# Substitutions in a nanobody against a DUF4248 domain protein

The target's only tryptophan sat in a helix at one side of the binding site, which stretched from there to a strand near the N-terminus. The target was a DUF4248 domain-containing protein from a Bacteroidota bacterium, possibly one domain of it, and the binder was a 126-residue nanobody. Nothing here was measured: all structures and binding effects were computational predictions.

Target sequence: MAKRVLLVSKNLSTLKNEYEVSEKVMRKWLLKVPHLQVDDRDTKDYTPKEVEMIYKHLGVPGKEFEEQ

Starting nanobody: QVQLVESGGGLVQPGGSLRLSCAASGSISEYSITGWYRQAPGKQRELVAHISASGMARYADSVKGRFTISRDNAKNTVYLQMNSLKPEDTAVYYCNERQFKPIIAPGYLEEVDYSWGQGTQVTVSS

Co-folded model of the target and the binder:
């Protein structure tokens, strides 16, 4: 079965868990995504389009050795 | 089908440098992730570094500050510059690529390629 990553609304906590980094690191990475508005209070729900922008720039998160 | 060809391995003294190349044939998507992994005898394969199509890099803690991953999109080639090499860096280094495509309804990214190179030996010894 092909691996899939959903393009749905996600917040900082969800994203940092997907990338397996701290919230501090995740915020630093998000600030590098071109044209992405990053919420100062870390309470924003990023839209599916913004999540796609994040994945394009940072690479799709996931386990490198996941079995199918 | 993407084919990956590694090169640049060899024997080098501690403190030396090597540059590995991973040349890809075929189409590369905007959602690709290309990575370098290594495996020493009797050990599990481990991530060394990976880079997104846009050039965003991640590194294993053991190589931060010594290794640099970079990408030349015109050549479909990813490089690993290895500086300050140590005996514990001795391993077979493998290039890996994952590609994803967007699926509009329902919205998701689907993995469509998962490829490994044949590997290149790096030996760091006096």
């Amino acid at each position: 079965m092909a691996k899939r990553v959903l393009l749905v609304s996600k917040n900082l906590s969800t994203l940092k868990n997907e990338y397996e980094v701290s919230e501090k690191v995740m915020r630093k990475w998000l600030l590098k995504v071109p044209h992405l508005q990053v919420d100062d209070r870390d309470t924003k729900d990023y839209t599916p389009k913004e999540v796609e922008m994040i994945y394009k720039h940072l690479g799709v998160p996931g386990k490198e050795f996941e079995e199918q | 089908q993407v084919q990956l060809v590694e090169s640049g391995g060899g024997l080098v003294q501690p403190g030396g440098s090597l540059r590995l190349s991973c040349a890809a044939s075929g189409s590369i998507s905007e959602y690709s992730i290309t990575g370098w992994y290594r495996q020493a005898p009797g050990k599990q394969r481990e991530l060394v570094a990976h880079i997104s199509a846009s050039g965003m890099a991640r590194y294993a803690d053991s190589v931060k500050g010594r290794f640099t991953i970079s990408r030349d999109n015109a050549k479909n080639t990813v490089y690993l510059q290895m500086n300050s090499l140590k005996p514990e860096d001795t391993a077979v280094y493998y290039c890996n690529e994952r590609q994803f495509k967007p699926i509009i309804a329902p919205g998701y990214l689907e993995e469509v390629d998962y490829s490994w190179g044949q590997g290149t030996q790096v030996t760091v010894s006096s």

Numbering runs sequentially along each chain, without an antibody scheme. At the start, the binder's CDR3 paired with the target's N-terminal strand through backbone hydrogen bonds, CDR2 lay against target Trp29 and His57, and CDR1 met target Glu52 and Lys56. Each round changed the baseline, meaning the best binder so far.

## Round 1: asparagine in place of Glu110

Glu110, in CDR3, packed against target Ala2 and Arg4 and formed a salt bridge with the arginine. Following its substitution by asparagine, predicted binding was reduced, and the baseline stayed. The variant had no reliable pose, but a shorter, neutral side chain could not have kept the salt bridge, which was a plausible cause.

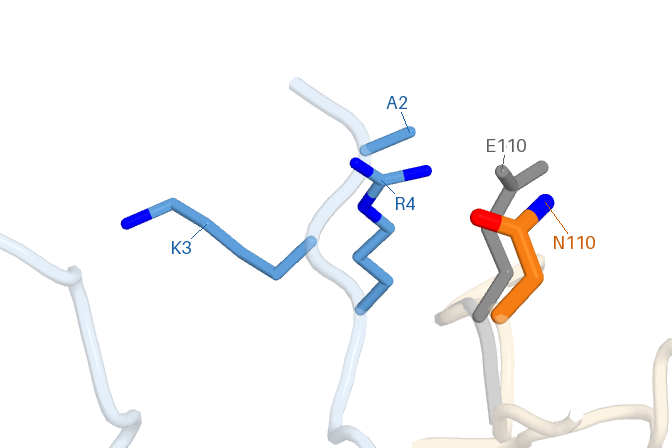
Asparagine (new side chain, orange) in place of Glu110 (old, gray), with target Ala2, Lys3 and Arg4 in blue. The close-ups each come from a single predicted structure, whose polar contacts are dashed; some don't hold up in repeat predictions, and the text doesn't count them.

## Round 2: tyrosine in place of Ser52, serine in place of Arg98

Ser52, in CDR2, hydrogen-bonded to the backbone of target His57, while Arg98, in CDR3, sat near the like charge of target Lys3. By the model's reckoning, the variant was a weaker binder than the baseline, and it was dropped. Its placement was uncertain. Tyrosine may have been too bulky so close to the target backbone, outweighing any relief of charge repulsion.

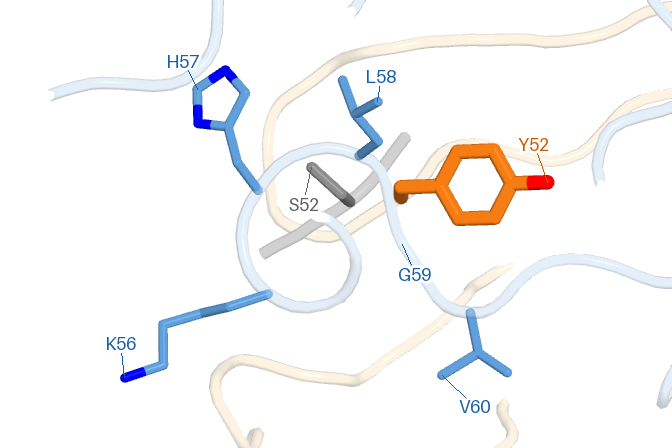
Tyrosine in place of Ser52, with target Lys56 through Val60.

## Round 3: phenylalanine in place of Tyr108, threonine in place of Leu109

In CDR3, Tyr108 hydrogen-bonded to target Arg4 and lay against Arg4 and Leu6. Leu109 paired with the backbone of target Val5 and rested on Leu7 and Tyr55. Predicted binding by the variant trailed the baseline's by a wide margin, so neither substitution was kept. No dependable pose emerged. Phenylalanine removed a hydroxyl, and threonine put a small polar group in a hydrophobic spot, but their effects could not be separated.

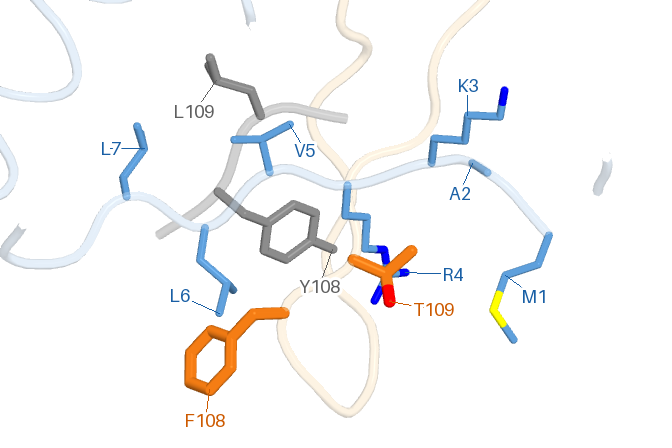
Phenylalanine in place of Tyr108 and threonine in place of Leu109, laid onto the earlier design's pose beside target Met1 through Leu7.

## Round 4: threonine in place of Ser54, histidine in place of Tyr108, tyrosine in place of Glu111

Ser54, in CDR2, hydrogen-bonded to both the backbone and side chain of target His57. Tyr108 lay on target Arg4 and Leu6, and Glu111, in CDR3, paired with the backbone of target Lys3 and packed against it. After these substitutions, computed binding fell, leaving the baseline unchanged. The pose was too uncertain to show which mattered.

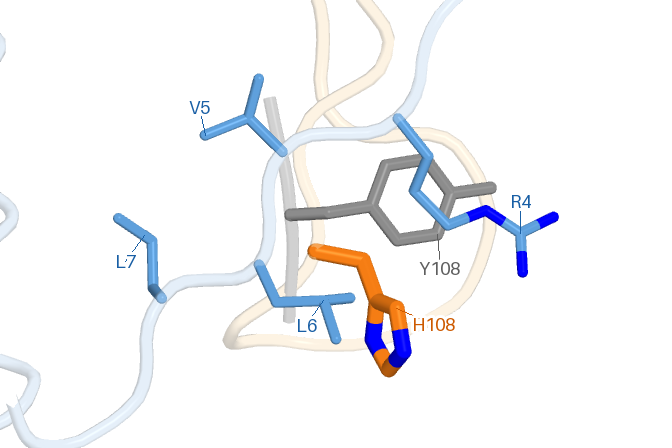
Histidine in place of Tyr108, with target Arg4 through Leu7.

## Round 5: leucine in place of Ser54, asparagine in place of Arg58, aspartate in place of Tyr108

Ser54 held target His57, and Tyr108 covered target Arg4 and Leu6. Arg58, in CDR2, hydrogen-bonded to the backbone of target Tyr19 and leaned on Trp29. The model judged this variant a weaker binder, and it was discarded without a trustworthy pose. Leucine lacked serine's hydroxyl and asparagine lacked arginine's reach, so CDR2 may have lost its hold.

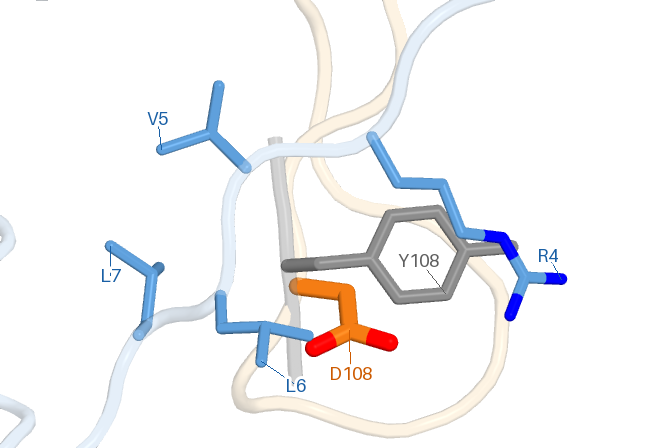
Aspartate in place of Tyr108, with target Arg4 through Leu7.

## Round 6: aspartate in place of Tyr31, tyrosine in place of Phe100, methionine in place of Pro102

Tyr31, in CDR1, hydrogen-bonded to target Glu52 and packed against Glu52 and Lys56. In CDR3, Phe100 rested on target Val60, and Pro102 grazed target Glu52. The variant's predicted binding lagged behind that of the baseline, which stood. Again the pose was unresolved, though an aspartate next to target Glu52 could have been repelled.

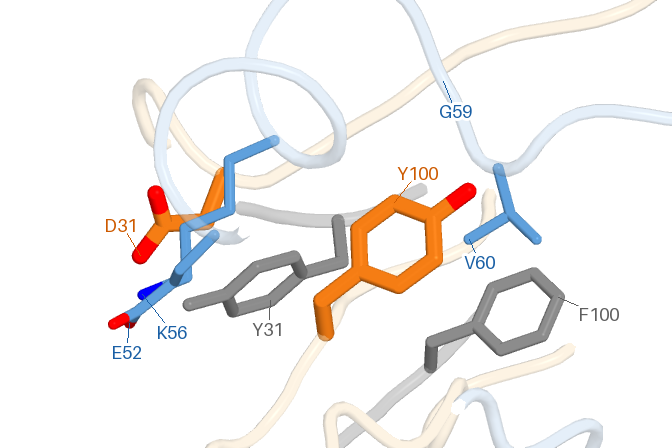
Aspartate in place of Tyr31 and tyrosine in place of Phe100, with target Glu52, Lys56, Gly59 and Val60.

## Round 7: phenylalanine in place of Met56

Met56, in CDR2, lay against target Trp29, Lys32 and Leu58. Following the substitution, predicted binding was enhanced, and the variant became the baseline. Phe56 kept target Trp29 and Leu58 but no longer reached Lys32. A rigid aromatic ring probably suited this hydrophobic patch better than a flexible methionine.

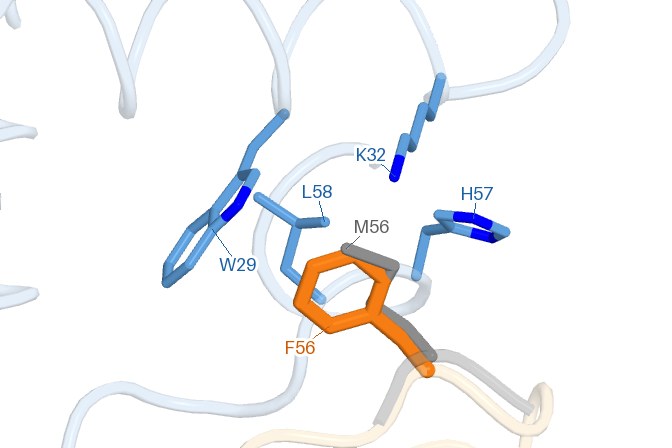
Phenylalanine in place of Met56, with target Trp29, Lys32, His57 and Leu58.

## Round 8: asparagine in place of Phe56

Phe56 packed against target Trp29 and Leu58. By the model's reckoning, the asparagine variant was the weaker binder, so phenylalanine stayed. Asn56 touched only target Leu58, suggesting that a small polar amide left the tryptophan poorly covered.

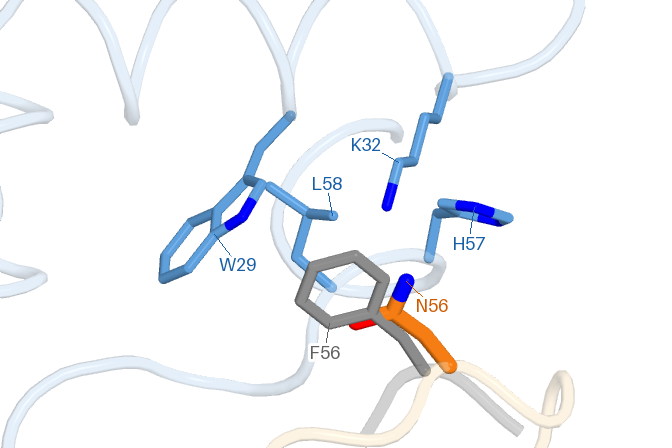
Asparagine in place of Phe56, with target Trp29, Lys32, His57 and Leu58.

## Round 9: serine in place of Tyr31, phenylalanine in place of Leu109

Tyr31 contacted target Glu52 and Lys56, while Leu109 paired with target Val5 and rested on Leu7 and Tyr55. Computed binding by the variant trailed that of the baseline, and it was set aside.

Ser31 retained only target Lys56, and Phe109 kept the backbone bond and target Leu7 but lost Tyr55. The pose shifted: binder Glu30 lost its salt bridge to target Lys56, and binder Ile33 left target Gly59. New packing, including binder Phe100 against target Tyr55 and Lys56, apparently did not compensate. Either substitution could have caused the shift.

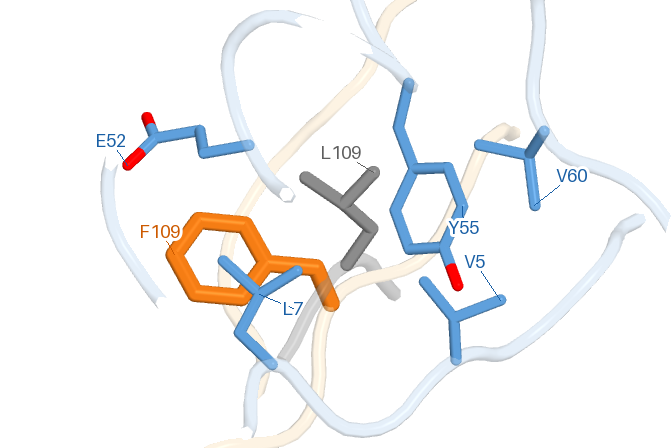
Phenylalanine in place of Leu109, with target Val5, Leu7, Glu52, Tyr55 and Val60.

## Round 10: tyrosine in place of Gly107, serine in place of Tyr108

Gly107, in CDR3, offered only a backbone hydrogen bond to target Leu7, while Tyr108 engaged target Arg4 and Leu6. With both substitutions, predicted binding rose, and the pair was carried forward.

Tyr107 kept the backbone bond, packed against target Leu7, Pro48 and Glu52, and hydrogen-bonded to Glu52. Ser108 touched only target Leu6, while binder Ile103 and Pro106 picked up target Arg4 and Leu6, respectively. Neighbouring side chains on a strand point opposite ways, so the pair effectively moved a ring to the other face. Filling the space there may have helped, though neither substitution was tested alone.

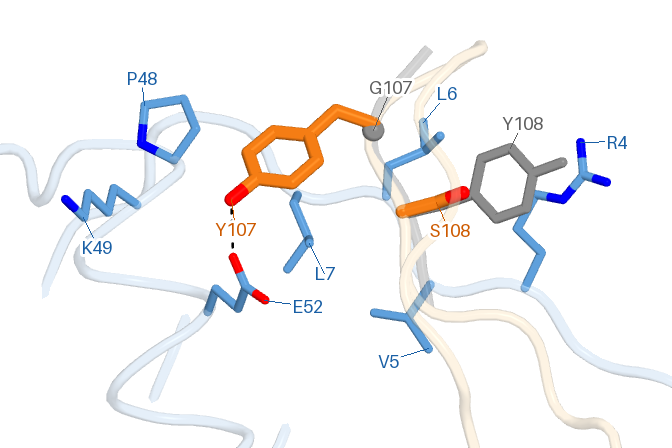
Tyrosine in place of Gly107 and serine in place of Tyr108, with target Arg4 through Leu7, Pro48, Lys49 and Glu52.

## Round 11: leucine in place of Ile103, asparagine in place of Ser108, valine in place of Leu109

In CDR3, Ile103 touched target Arg4, Ser108 touched target Leu6, and Leu109 sat on target Leu7 and Tyr55. The model rated the variant a far weaker binder, and the baseline was retained.

Leu103 made no lasting contact, and Asn108 stayed on target Leu6, which binder Pro106 left. Val109 kept its backbone bond and target Leu7 but traded Tyr55 for Val60, while binder Tyr31 picked up target Tyr55. Valine may have been too short here, although these modest rearrangements did not fully explain so large a drop.

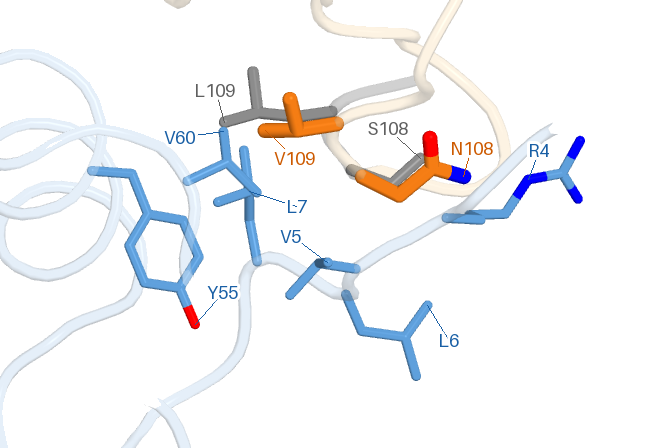
Asparagine in place of Ser108 and valine in place of Leu109, with target Arg4 through Leu7, Tyr55 and Val60.

## Round 12: isoleucine in place of Phe56, leucine in place of Tyr107, threonine in place of Ser108

Phe56 covered target Trp29 and Leu58, Tyr107 lay against target Leu7, Pro48 and Glu52, and Ser108 touched target Leu6. Predicted binding by the variant fell far short of the baseline's, so none of the substitutions was kept.

Ile56 contacted target His57 and Leu58 but missed Trp29, as asparagine had. Leu107 preserved the packing and backbone bond without the hydrogen bond to target Glu52, and Thr108 moved to target Arg4 and Val5. Losing both rings probably contributed, in unknown proportions.

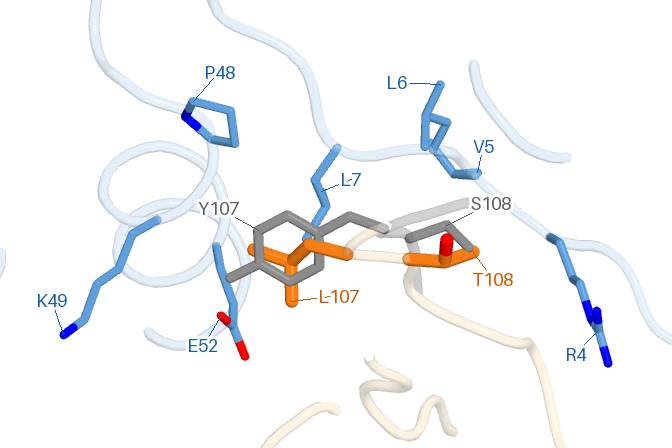
Leucine in place of Tyr107 and threonine in place of Ser108, with target Arg4 through Leu7, Pro48, Lys49 and Glu52.

## Round 13: tryptophan in place of Phe100, leucine in place of Pro102, leucine in place of Glu111

Phe100 rested on target Val60, Pro102 brushed target Glu52, and Glu111 paired with target Lys3. Following these substitutions, predicted binding was enhanced, giving a new baseline.

Trp100 spanned target Val5, Val60 and Phe65. Leu102 only skimmed target Leu7 and Glu52, Leu111 kept the backbone bond and packing with target Lys3, and binder Ile103 left target Arg4. The larger ring's reach across hydrophobic residues was the most visible explanation, but the gain belonged to the set.

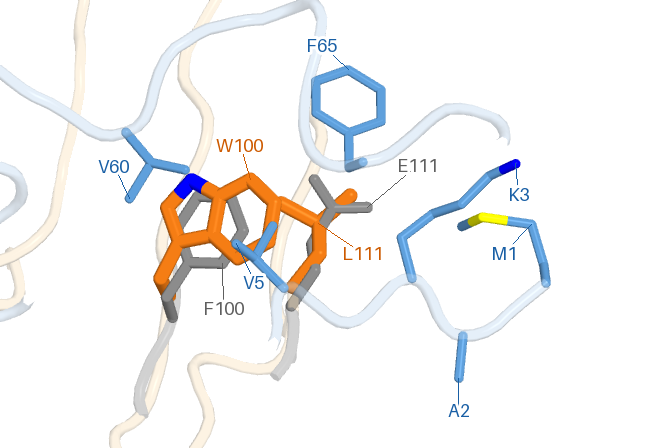
Tryptophan in place of Phe100 and leucine in place of Glu111, with target Lys3, Val5, Val60 and Phe65.

## Round 14: lysine in place of Arg98

Arg98 by now packed against target Phe65. By the model's reckoning, the lysine variant was about as good a binder as the baseline, and arginine stayed. Lys98 formed a salt bridge with target Glu66 instead, perhaps exchanging one modest interaction for another.

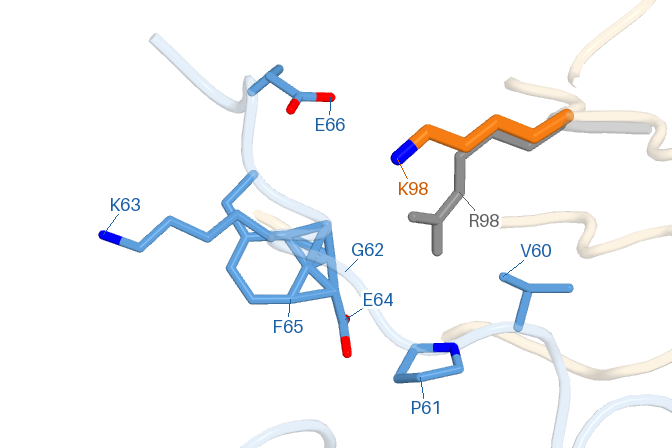
Lysine in place of Arg98, with target Val60 through Glu66.

## Round 15: phenylalanine in place of Tyr31, valine in place of Ile103

Tyr31 packed against target Glu52 and Lys56 and hydrogen-bonded to Glu52, whereas Ile103 had no persistent contact. Predicted binding by the variant resembled that of the baseline, which was kept. Phe31 preserved the packing without the hydrogen bond, Val103 grazed target Arg4, and binder Pro106 gained contact with that arginine. The ring at 31 seemed to matter more than its hydroxyl.

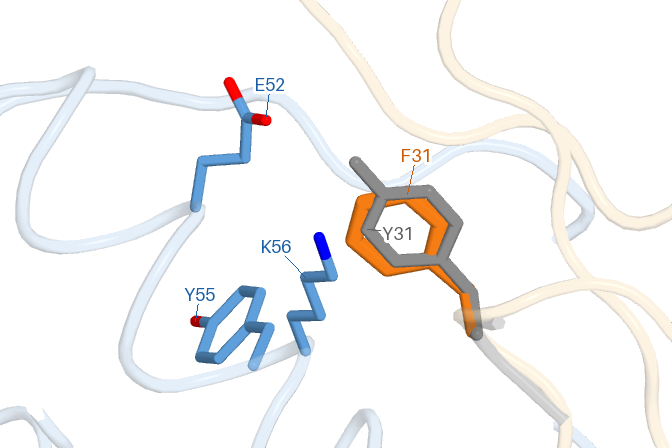
Phenylalanine in place of Tyr31, with target Glu52, Tyr55 and Lys56.

## Round 16: asparagine in place of Ala105

Ala105, in CDR3, had no consistent contact with the target. Following the substitution, computed binding was essentially unaltered, and the baseline stood. Asn105 also stayed clear of the target, which probably explained the indifference.

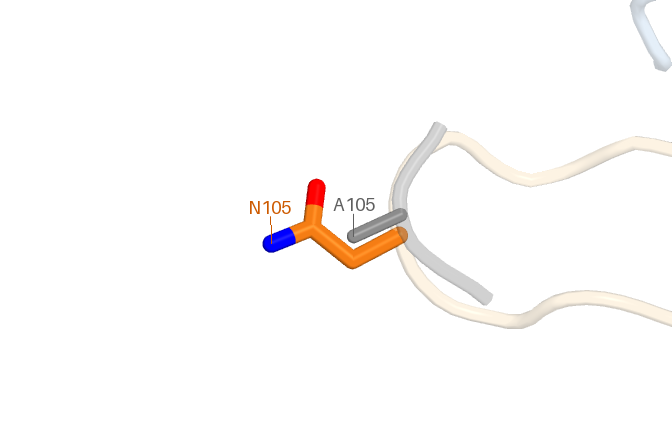
Asparagine in place of Ala105, with no target residue close enough to draw.

## The resulting nanobody

The best design was the baseline from round 13, carrying Phe56, Trp100, Leu102, Tyr107, Ser108 and Leu111. It was predicted to bind far better than the start, with a confidently modelled interface.

Final nanobody: QVQLVESGGGLVQPGGSLRLSCAASGSISEYSITGWYRQAPGKQRELVAHISASGFARYADSVKGRFTISRDNAKNTVYLQMNSLKPEDTAVYYCNERQWKLIIAPYSLELVDYSWGQGTQVTVSS

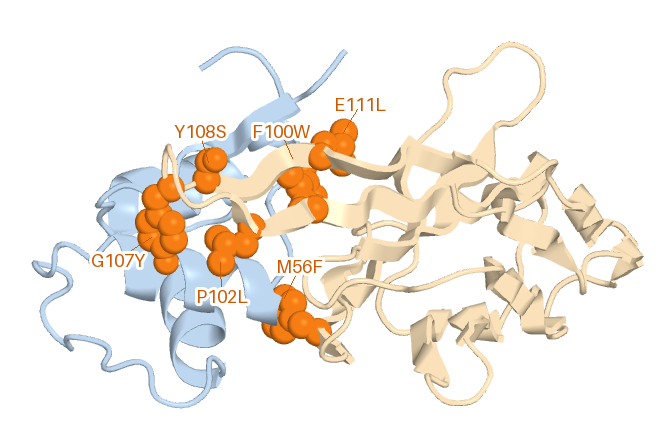
The whole final complex, with the target pale blue, the binder pale orange and the substituted side chains as orange spheres.

## What this target wanted from a binder

The predictions favored keeping the backbone pairing of binder positions 107, 109 and 111 with target Leu7, Val5 and Lys3, and placing aromatic rings on nearby hydrophobic surfaces. The clearest case, tested alone, was phenylalanine at 56 against target Trp29 and Leu58. Tryptophan at 100 and tyrosine at 107, paired with serine at 108, arrived in groups. In the final model Tyr107 packed against target Leu7, Pro48 and Lys49 without its earlier bond to Glu52, so that bond was a doubtful requirement.

The predictions also favored an acid at 110 facing target Arg4 and, less directly, leucine at 109 and a ring at 31. Binder Ser52, Ser54, Arg58 and Glu30 supplied polar contacts throughout the successive baselines. The changes to avoid were asparagine at 56 or 110 and, on evidence from combined substitutions, bulkier residues at 52 or 54, small polar ones at 31, and threonine, valine or phenylalanine at 109. Positions 98 and 105 tolerated the single substitutions tried there, with no predicted gain.